# Side-chain edits in a nanobody against a putative pterin-4-alpha-carbinolamine dehydratase

The starting design is a nanobody (VHH) with no reliably predicted position on its target, a putative pterin-4-alpha-carbinolamine dehydratase. All structures and outcomes here reflect a computational view of the interface, and none is a laboratory measurement.

Target sequence: MSLADNKCIPCRGGVPPLTESQAMNLLGQLDSSWELTNSATHLQRSYLFKNFVHAMDFANKLADVAEEEGHHPELHIGWGKCTVDLWTHKINGLTESDFFLAAKSDRVLEIVRSATEGIQP

Starting nanobody: QVQLQESGGGLVQAGGSLRLSCAASGYTEGIYAMAWYRQAPGKEREFVAAIDIDGITDYADSVKGRFTISRDNAKNTVYLQMNSLKPEDTAVYYCAAYVLRDGRYRAYWGQGTQVTVSS

Predicted structure:
Amino acid sequence: MSLADNKCIPCRGGVPPLTESQAMNLLGQLDSSWELTNSATHLQRSYLFKNFVHAMDFANKLADVAEEEGHHPELHIGWGKCTVDLWTHKINGLTESDFFLAAKSDRVLEIVRSATEGIQP
Amino acid sequence: QVQLQESGGGLVQAGGSLRLSCAASGYTEGIYAMAWYRQAPGKEREFVAAIDIDGITDYADSVKGRFTISRDNAKNTVYLQMNSLKPEDTAVYYCAAYVLRDGRYRAYWGQGTQVTVSS
């Protein structure tokens, strides 16, 4: 089962965040561009695009996924770039849902790239 | 950059054993942990085992009791002892090094080594 196939589960608070070891194991199941930041309490990736419009299209599609899942990233959007920053606010750390949403974010990238066939490397 | 070289893959009969090795070289400062992942044809990459700088290990449920990860005294080489191999263990096995630099954790990957378990 892929990380992206799992449903994000709301955090009720009072549960411990993933340990660094647990977070690193999940990180290894993601695209190598993902990083743990903020002392392994955040999960982050920057996506690159041709222009601002493509970055916004990605961000809007990811927003739809986040609303469906009830789990939301922070997004930093600039010309040709969208940075996705994930953590579970209630515990100020990482849960499996952060990694599930990260994997779904990578699937959104695949959708946007397929729709824009002809983007050369 | 961290460079990883896997070795020890090959063809083995079901019930047999293999020992994989992974040596890290190049800019190895900040390696916090090393791990093995595997990918079978048509499947996504999955976690197999990890060992951190303190020697703490973790294993996927599917390999617990059969596989053992260890590291040498130099801390830049890890091993995966694979016992009681099954055809479903057939995959390309990848070594990963987890690096912590400037508060950021990243994974670096080797090229992979093929393990094929025949029935």
């Amino acid at each position: 089962m892929s990380l992206a196939d799992n449903k994000c589960i709301p955090c009720r608070g009072g549960v411990p965040p993933l340990t660094e070891s647990q977070a690193m194991n999940l990180l290894g199941q993601l695209d190598s561009s993902w990083e743990l930041t903020n002392s392994a309490t955040h999960l982050q990736r920057s996506y690159l695009f041709k222009n601002f419009v493509h970055a916004m299209d990605f961000a809007n599609k990811l927003a739809d996924v986040a609303e469906e899942e009830g789990h939301h990233p922070e997004l930093h959007i600039g010309w040709g770039k969208c940075t996705v920053d994930l953590w579970t606010h209630k515990i100020n750390g990482l849960t499996e849902s952060d990694f599930f949403l990260a994997a779904k974010s990578d699937r959104v990238l695949e959708i946007v790239r397929s729709a824009t066939e002809g983007i050369q490397p | 950059q961290v460079q990883l070289q896997e070795s020890g893959g090959g063809l083995v009969q079901a019930g047999g054993s293999l020992r994989l090795s992974c040596a890290a070289s190049g800019y190895t400062e900040g390696i916090y942990a090393m791990a093995w992942y595997r990918q079978a044809p048509g499947k996504e990459r999955e976690f197999v085992a990890a060992i951190d700088i303190d020697g703490i290990t973790d294993y996927a449920d599917s390999v617990k009791g059969r596989f053992t990860i260890s590291r040498d005294n130099a801390k830049n080489t890890v091993y995966l002892q694979m016992n009681s191999l099954k055809p479903e263990d057939t995959a390309v096995y990848y070594c990963a090094a987890y690096v912590l630099r400037d508060g950021r954790y990243r994974a670096y990957w080797g090229q992979g080594t093929q393990v094929t378990v025949s029935s």

Numbering is sequential along each chain and follows no antibody scheme. Each mutant derives from the incumbent, the best design so far, and its edits are kept only if it takes that place.

## 1. p.Tyr98Phe/p.Asp102Gly

This mutant far outperforms the start in silico and becomes the incumbent. A defined pose emerges, with Phe98 in CDR3 lying against target helix residues Met24, Leu27 and Gly28, a nonpolar patch suited to an aromatic ring. Gly102, also in CDR3, makes no consistent contact, although it could alter the loop's shape. Neither edit can be credited alone.

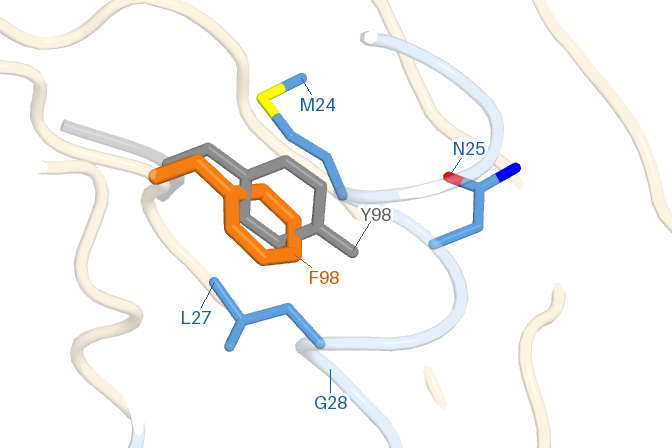
The p.Tyr98Phe edit, with the old side chain gray, the new one orange, and target Met24, Asn25, Leu27 and Gly28 blue. Each close-up shows one of several predicted models, with close polar atoms joined by dashes; a bond that most other predictions lack is treated as absent in the text.

## 2. p.Ala107Ile

Predicted affinity decreases. Ala107 in CDR3 only grazes target Ser32, whereas isoleucine reaches target Met24 and Leu27. However, binder Tyr37 and Asp58 lose hydrogen bonds to target Asn25, and binder Arg45 loses one to target Gly28. The added bulk may displace the nanobody from the helix.

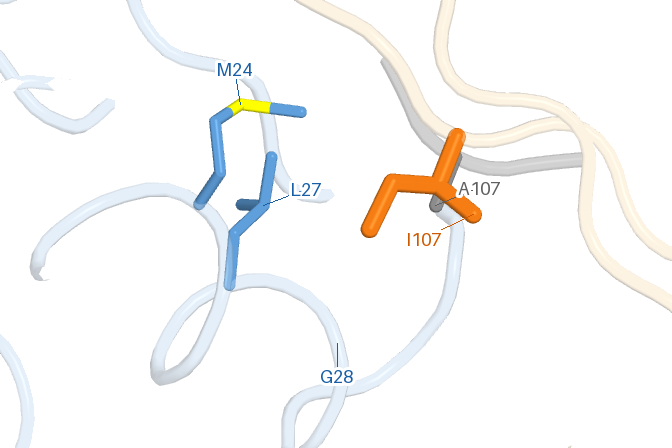
The p.Ala107Ile edit beside target Met24, Leu27 and Gly28.

## 3. p.Ala33Val/p.Gly103Glu

The predicted effect is strongly negative. Val33 in CDR1 meets target Met24 more fully than alanine does. In CDR3, Gly103 brushes target residues Leu36 to Ser39, while Glu103 forms a backbone hydrogen bond with target Asn38. These gains do not explain the decline; losing glycine's flexibility is one possible cause.

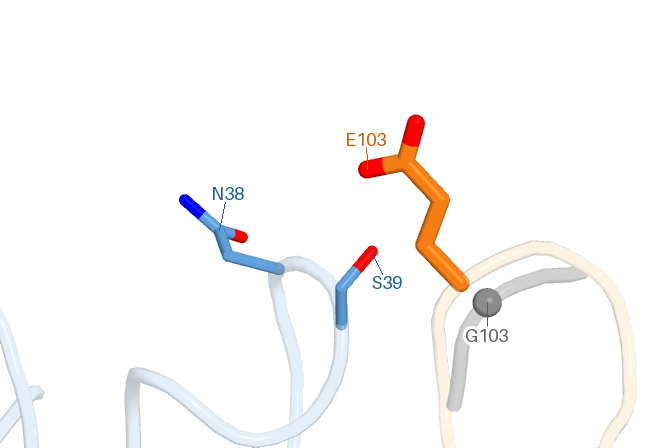
The p.Gly103Glu edit near target Asn38 and Ser39.

## 4. p.Arg106Lys

Predicted affinity is essentially unchanged, so arginine stays. At this CDR3 position, both residues hydrogen-bond to the backbone of target Ser32 and rest against target Glu35. Either long, positively charged side chain appears adequate.

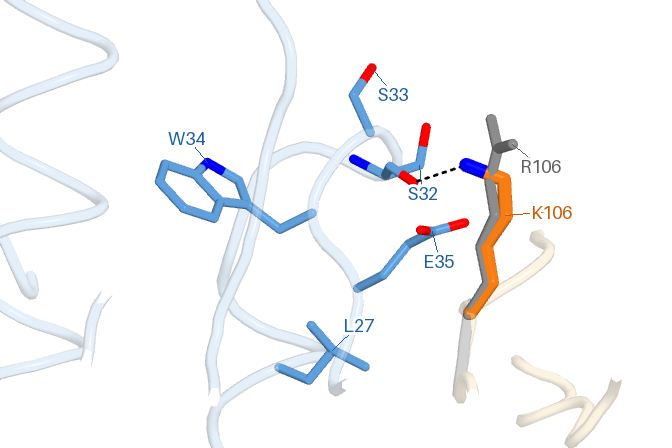
The p.Arg106Lys edit with target Leu27 and Ser32 to Glu35.

## 5. p.Tyr105Lys

The mutant underperforms by a wide margin in silico. Tyr105 in CDR3 hydrogen-bonds to target Glu20 and lies among target Glu20, Met24, Leu36 and Ala40, pairing its backbone with Leu36. Lysine keeps that pairing and forms a salt bridge to Glu20, but no longer meets Ala40. Elsewhere, hydrogen bonds disappear from binder Arg45 to target Gly28 and Leu30, and from binder Asp58 to target Asn25. The new charge pair apparently cannot offset this wider disturbance.

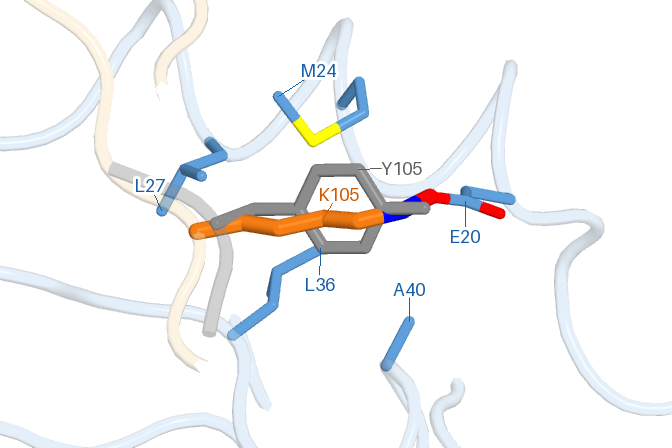
The p.Tyr105Lys edit among target Glu20, Met24, Leu36 and Ala40.

## 6. p.Gly103Pro

Predicted affinity decreases sharply. Glycine's light contact gives way to backbone hydrogen bonding with target Asn38 and Ser39, which does not account for the loss. Together with mutant 3, this suggests that CDR3 needs a backbone shape most accessible to glycine.

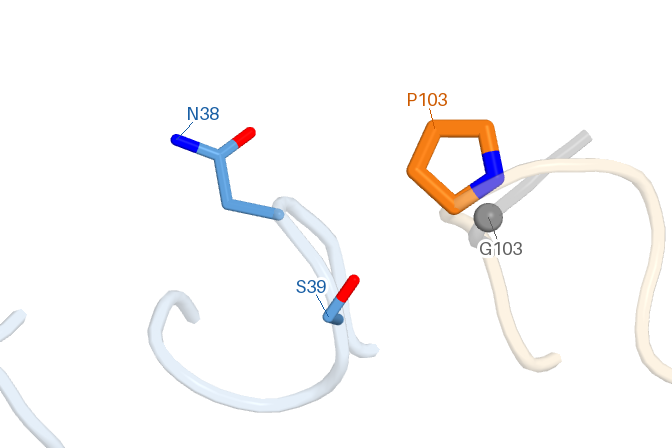
The p.Gly103Pro edit beside target Asn38 and Ser39.

## 7. p.Tyr105Lys/p.Arg106Asn

This pair has a large negative predicted effect. The nanobody can no longer be placed reliably, so the edited positions have no dependable contacts with target Glu20, Ser32, Glu35 or Leu36. Lys105 is already damaging alone, leaving the share of Asn106 unknown.

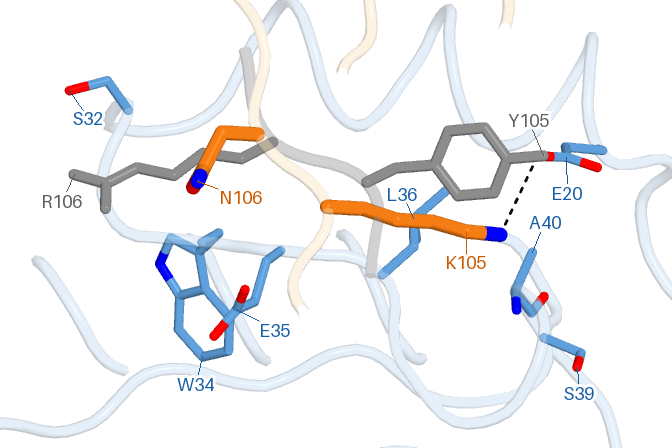
The p.Tyr105Lys/p.Arg106Asn edits with target Glu20, Ser32, Glu35 and Leu36.

## 8. p.Ala33Arg/p.Asp58Gln

Predicted affinity increases, and both edits enter the incumbent. Where Ala33 scarcely reaches target Met24, arginine lies against it and hydrogen-bonds to target Asn25 and to both the side chain and backbone of target Ser21. Gln58 in CDR2 keeps aspartate's bond to Asn25 and adds one to Ser21. Longer polar side chains seem to suit this polar part of the helix, though their contributions are not separated here.

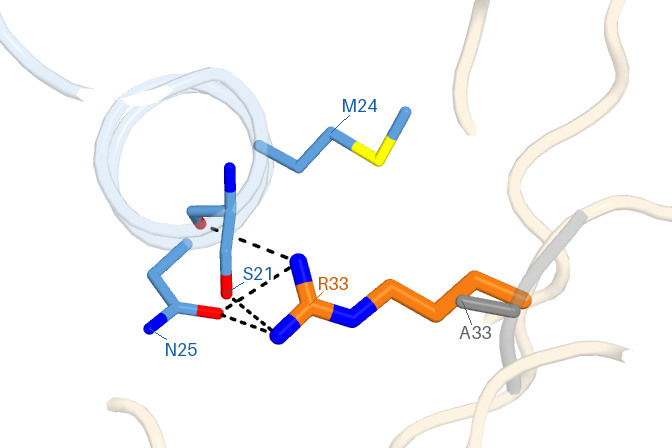
The p.Ala33Arg edit near target Ser21, Met24 and Asn25.

## 9. p.Tyr32Ile

The predicted effect is positive, making this the new incumbent. Ile32 in CDR1 gives up tyrosine's hydrogen bond to target Glu20 but stays against target Met24, while binder Tyr105 gains contact with target Ser39. A compact hydrophobic residue may fit better here, although the contacts offer only a partial explanation.

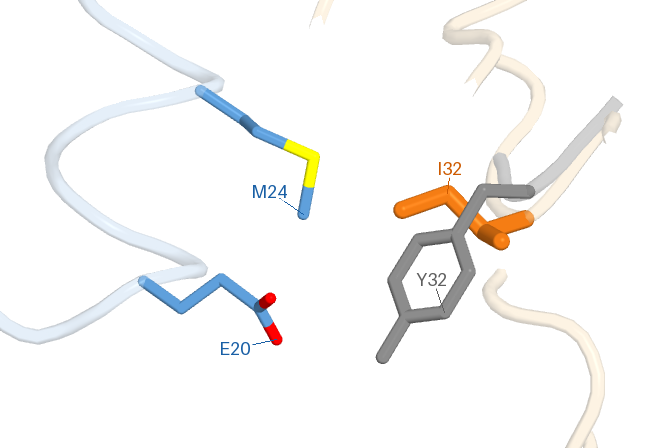
The p.Tyr32Ile edit beside target Glu20 and Met24.

## 10. p.Phe98Thr/p.Tyr105Ser

In silico, this mutant greatly underperforms the incumbent. Thr98 keeps target Met24 but loses Leu27 and Gly28, and Ser105 contacts only target Leu36. Binder Tyr37 gains a hydrogen bond to the target's Met24 backbone, while binder Arg33 loses its bond to the Ser21 backbone. Removing both rings probably sacrifices too much packing.

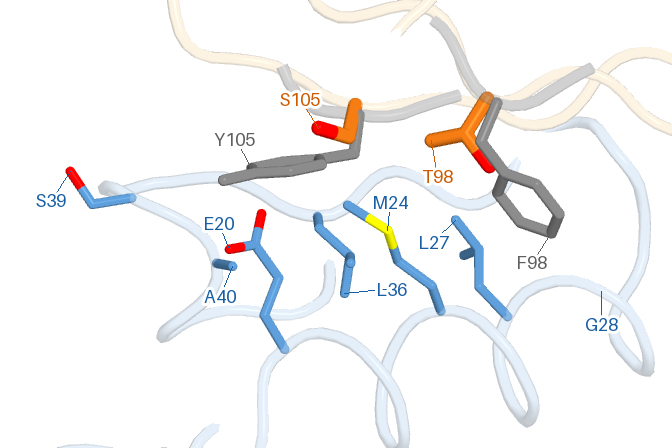
The p.Phe98Thr/p.Tyr105Ser edits with target Glu20, Met24, Leu27, Gly28 and Leu36.

## 11. p.Arg33Glu/p.Arg106Lys

The predicted effect is negative. Glu33 still meets target Met24 but lacks arginine's hydrogen bonds to target Ser21 and Asn25. Lys106 preserves its position's contacts and is neutral in mutant 4, so the likely cause is Glu33, whose shorter, acidic side chain cannot donate those bonds.

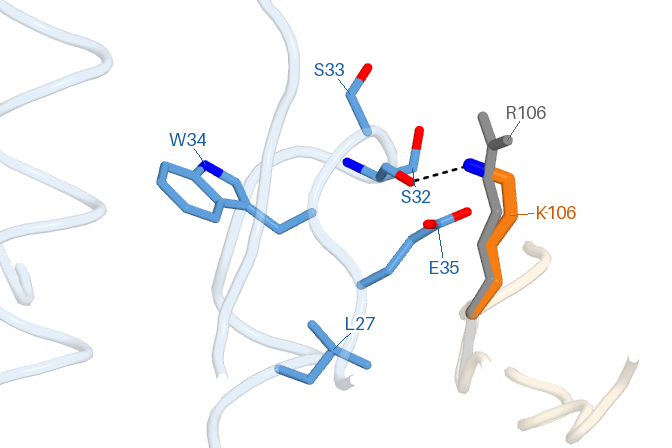
The p.Arg106Lys edit alongside target Leu27 and Ser32 to Glu35.

## 12. p.Phe98Ser/p.Arg106Leu

Predicted affinity decreases steeply. No dependable pose remains. Serine is probably too small to cover target Met24, Leu27 and Gly28, and leucine's side chain cannot hydrogen-bond to target Ser32. Either edit, or both, could be responsible.

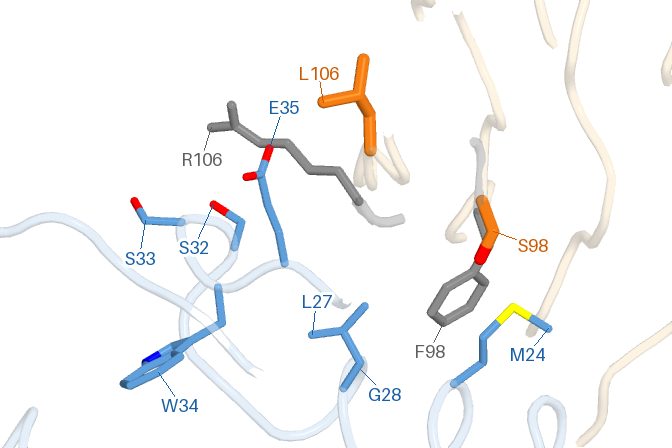
The p.Phe98Ser/p.Arg106Leu mutant overlaid on the earlier pose, with target Met24, Leu27, Gly28, Ser32 and Glu35.

## 13. p.Tyr105Thr

The predicted effect is roughly neutral, and tyrosine is retained. Threonine loses target Glu20, Ser39 and Ala40, yet still contacts target Met24 and Leu36 and pairs with the Leu36 backbone. These surviving interactions appear sufficient when the rest of the interface holds, which it does not with lysine.

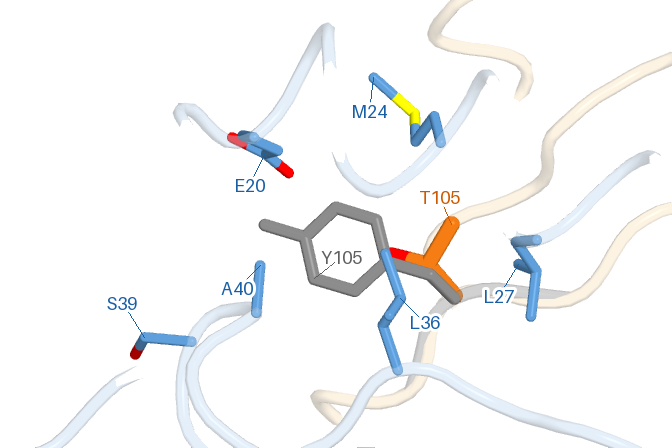
The p.Tyr105Thr edit among target Glu20, Met24, Leu36, Ser39 and Ala40.

## 14. p.Gln58Tyr

This mutant about matches the incumbent in silico and is not kept. Tyrosine trades hydrogen bonds with target Ser21 and Asn25 for packing against Ser21. Binder Arg33 also settles against that serine, while binder Tyr105 loses target Ser39. The glutamine's bonds thus seem replaceable.

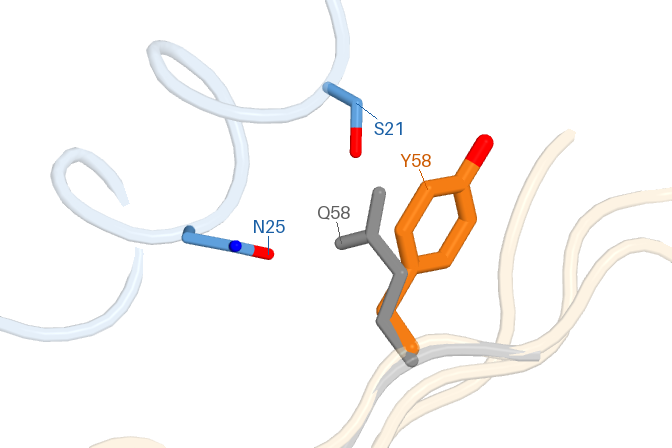
The p.Gln58Tyr edit beside target Ser21 and Asn25.

## 15. p.Phe98Ser/p.Tyr105Trp

The mutant underperforms severely in silico. As in mutant 12, which shares Ser98, its placement becomes uncertain. This points toward lost packing on the target helix, but neither edit is tested alone, and the bulk of Trp105 may also matter.

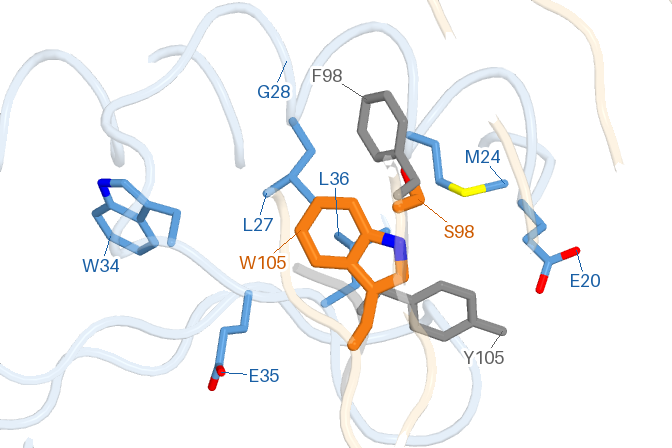
The p.Phe98Ser/p.Tyr105Trp mutant overlaid on the earlier pose, with target Glu20, Met24, Leu27, Gly28 and Leu36.

## 16. p.Gln58Asp/p.Phe98Tyr

Predicted affinity holds about steady, and the incumbent stands. Asp58 bonds only to target Asn25, and binder Arg33 loses its bond to the target's Ser21 backbone. Tyr98 gives up target Gly28 but covers Met24 and Leu27 and hydrogen-bonds to the Met24 backbone. Both starting residues are therefore tolerated in this background, which cautions against attributing mutant 1 to Phe98 alone and suggests that Arg33 matters more in mutant 8.

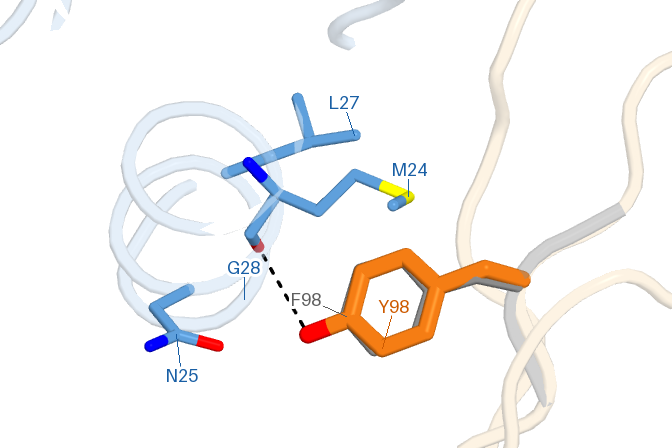
The p.Phe98Tyr edit near target Met24, Asn25, Leu27 and Gly28.

## 17. p.Arg33Val/p.Arg104Asn

Together, these edits have a strongly negative predicted effect. Val33 keeps target Met24 but loses the hydrogen bonds to the helix. Arg104 in CDR3 spans target strand residues, with a salt bridge to Glu35, a hydrogen bond to Gln44 and packing against Glu35 and Thr37; asparagine retains only Thr37. Binder Tyr105 also loses target Ser39. Both lost polar networks plausibly contribute.

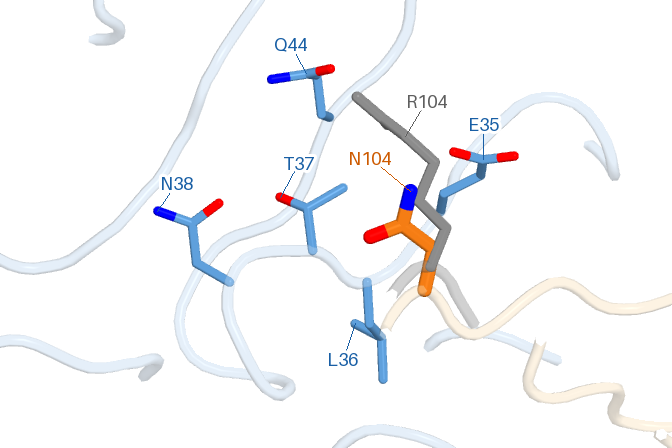
The p.Arg104Asn edit with target Glu35, Thr37 and Gln44.

## 18. p.Ile32Val/p.Phe98Asp

A large decrease in predicted affinity follows. The nanobody has no well-defined pose. Aspartate would put a charge against the nonpolar patch at target Met24 and Leu27, making it a likelier cause than the conservative Val32, although neither is isolated.

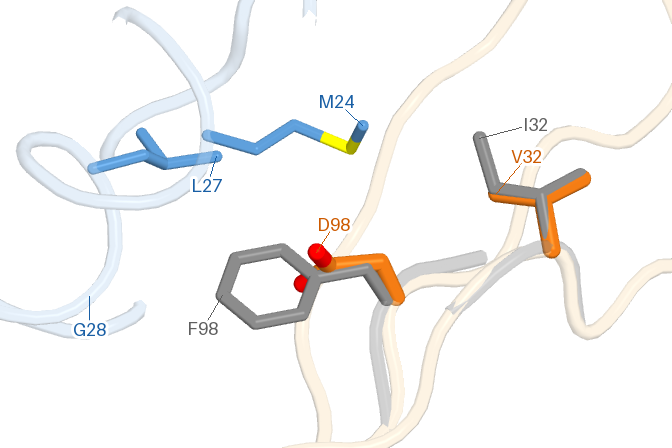
The p.Ile32Val/p.Phe98Asp mutant overlaid on the earlier pose, with target Met24, Leu27 and Gly28.

## 19. p.Arg104Trp

This mutant underperforms in silico. Tryptophan covers target Glu35, Thr37 and Gln44 without arginine's salt bridge or hydrogen bond. Binder Arg106 takes up a salt bridge with Glu35 but releases the target's Ser32 backbone, and binder Arg33 loses its bond to the Ser21 backbone. Bulk seems a poor substitute for charge pairing here.

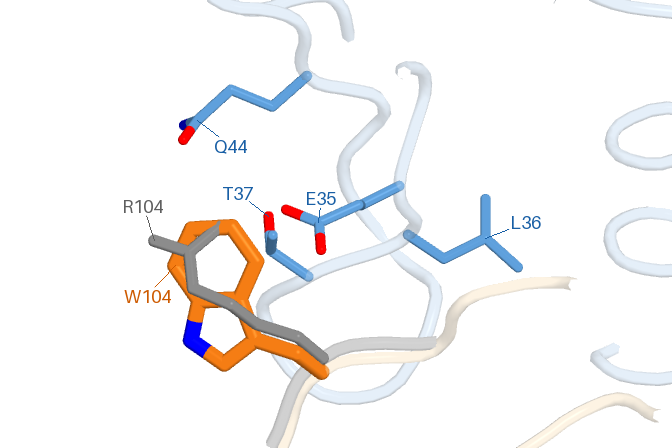
The p.Arg104Trp edit beside target Glu35, Thr37 and Gln44.

## What the predictions favor

The best design is mutant 9, which carries p.Tyr32Ile/p.Ala33Arg/p.Asp58Gln/p.Tyr98Phe/p.Asp102Gly. It far outperforms the start in silico and has a confidently predicted interface.

Final nanobody: QVQLQESGGGLVQAGGSLRLSCAASGYTEGIIRMAWYRQAPGKEREFVAAIDIDGITQYADSVKGRFTISRDNAKNTVYLQMNSLKPEDTAVYYCAAFVLRGGRYRAYWGQGTQVTVSS

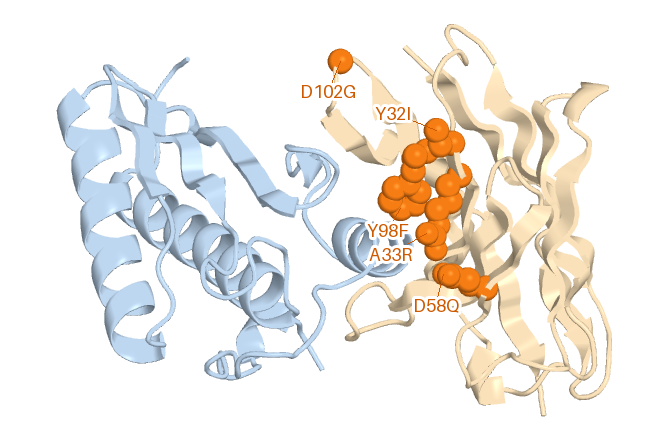
The final complex, with the target pale blue, the binder pale orange and side chains that differ from the start as orange spheres.

On the target helix, the predictions favor an aromatic ring at binder position 98 over Met24 and Leu27, isoleucine over tyrosine at 32, and arginine at 33 to reach Ser21 and Asn25. Toward the target strands, they favor arginine at 104 for Glu35 and Gln44, with arginine or lysine at 106 for the nearby Ser32 backbone. Binder position 105 accepts tyrosine or threonine against target Met24 and Leu36, and position 58 is permissive. The unedited framework completes the interface: Tyr37, Arg45, Phe47 and Trp109 between them meet target Asn25, Gly28 and Leu30, and Glu44 meets target Ser2.

In the binder, the predictions disfavor replacing Gly103, at least with proline, enlarging Ala107 to isoleucine, and placing lysine at 105 or tryptophan at 104. Paired edits also argue against small polar or acidic residues at 98 and against giving up the hydrogen bonds of Arg33.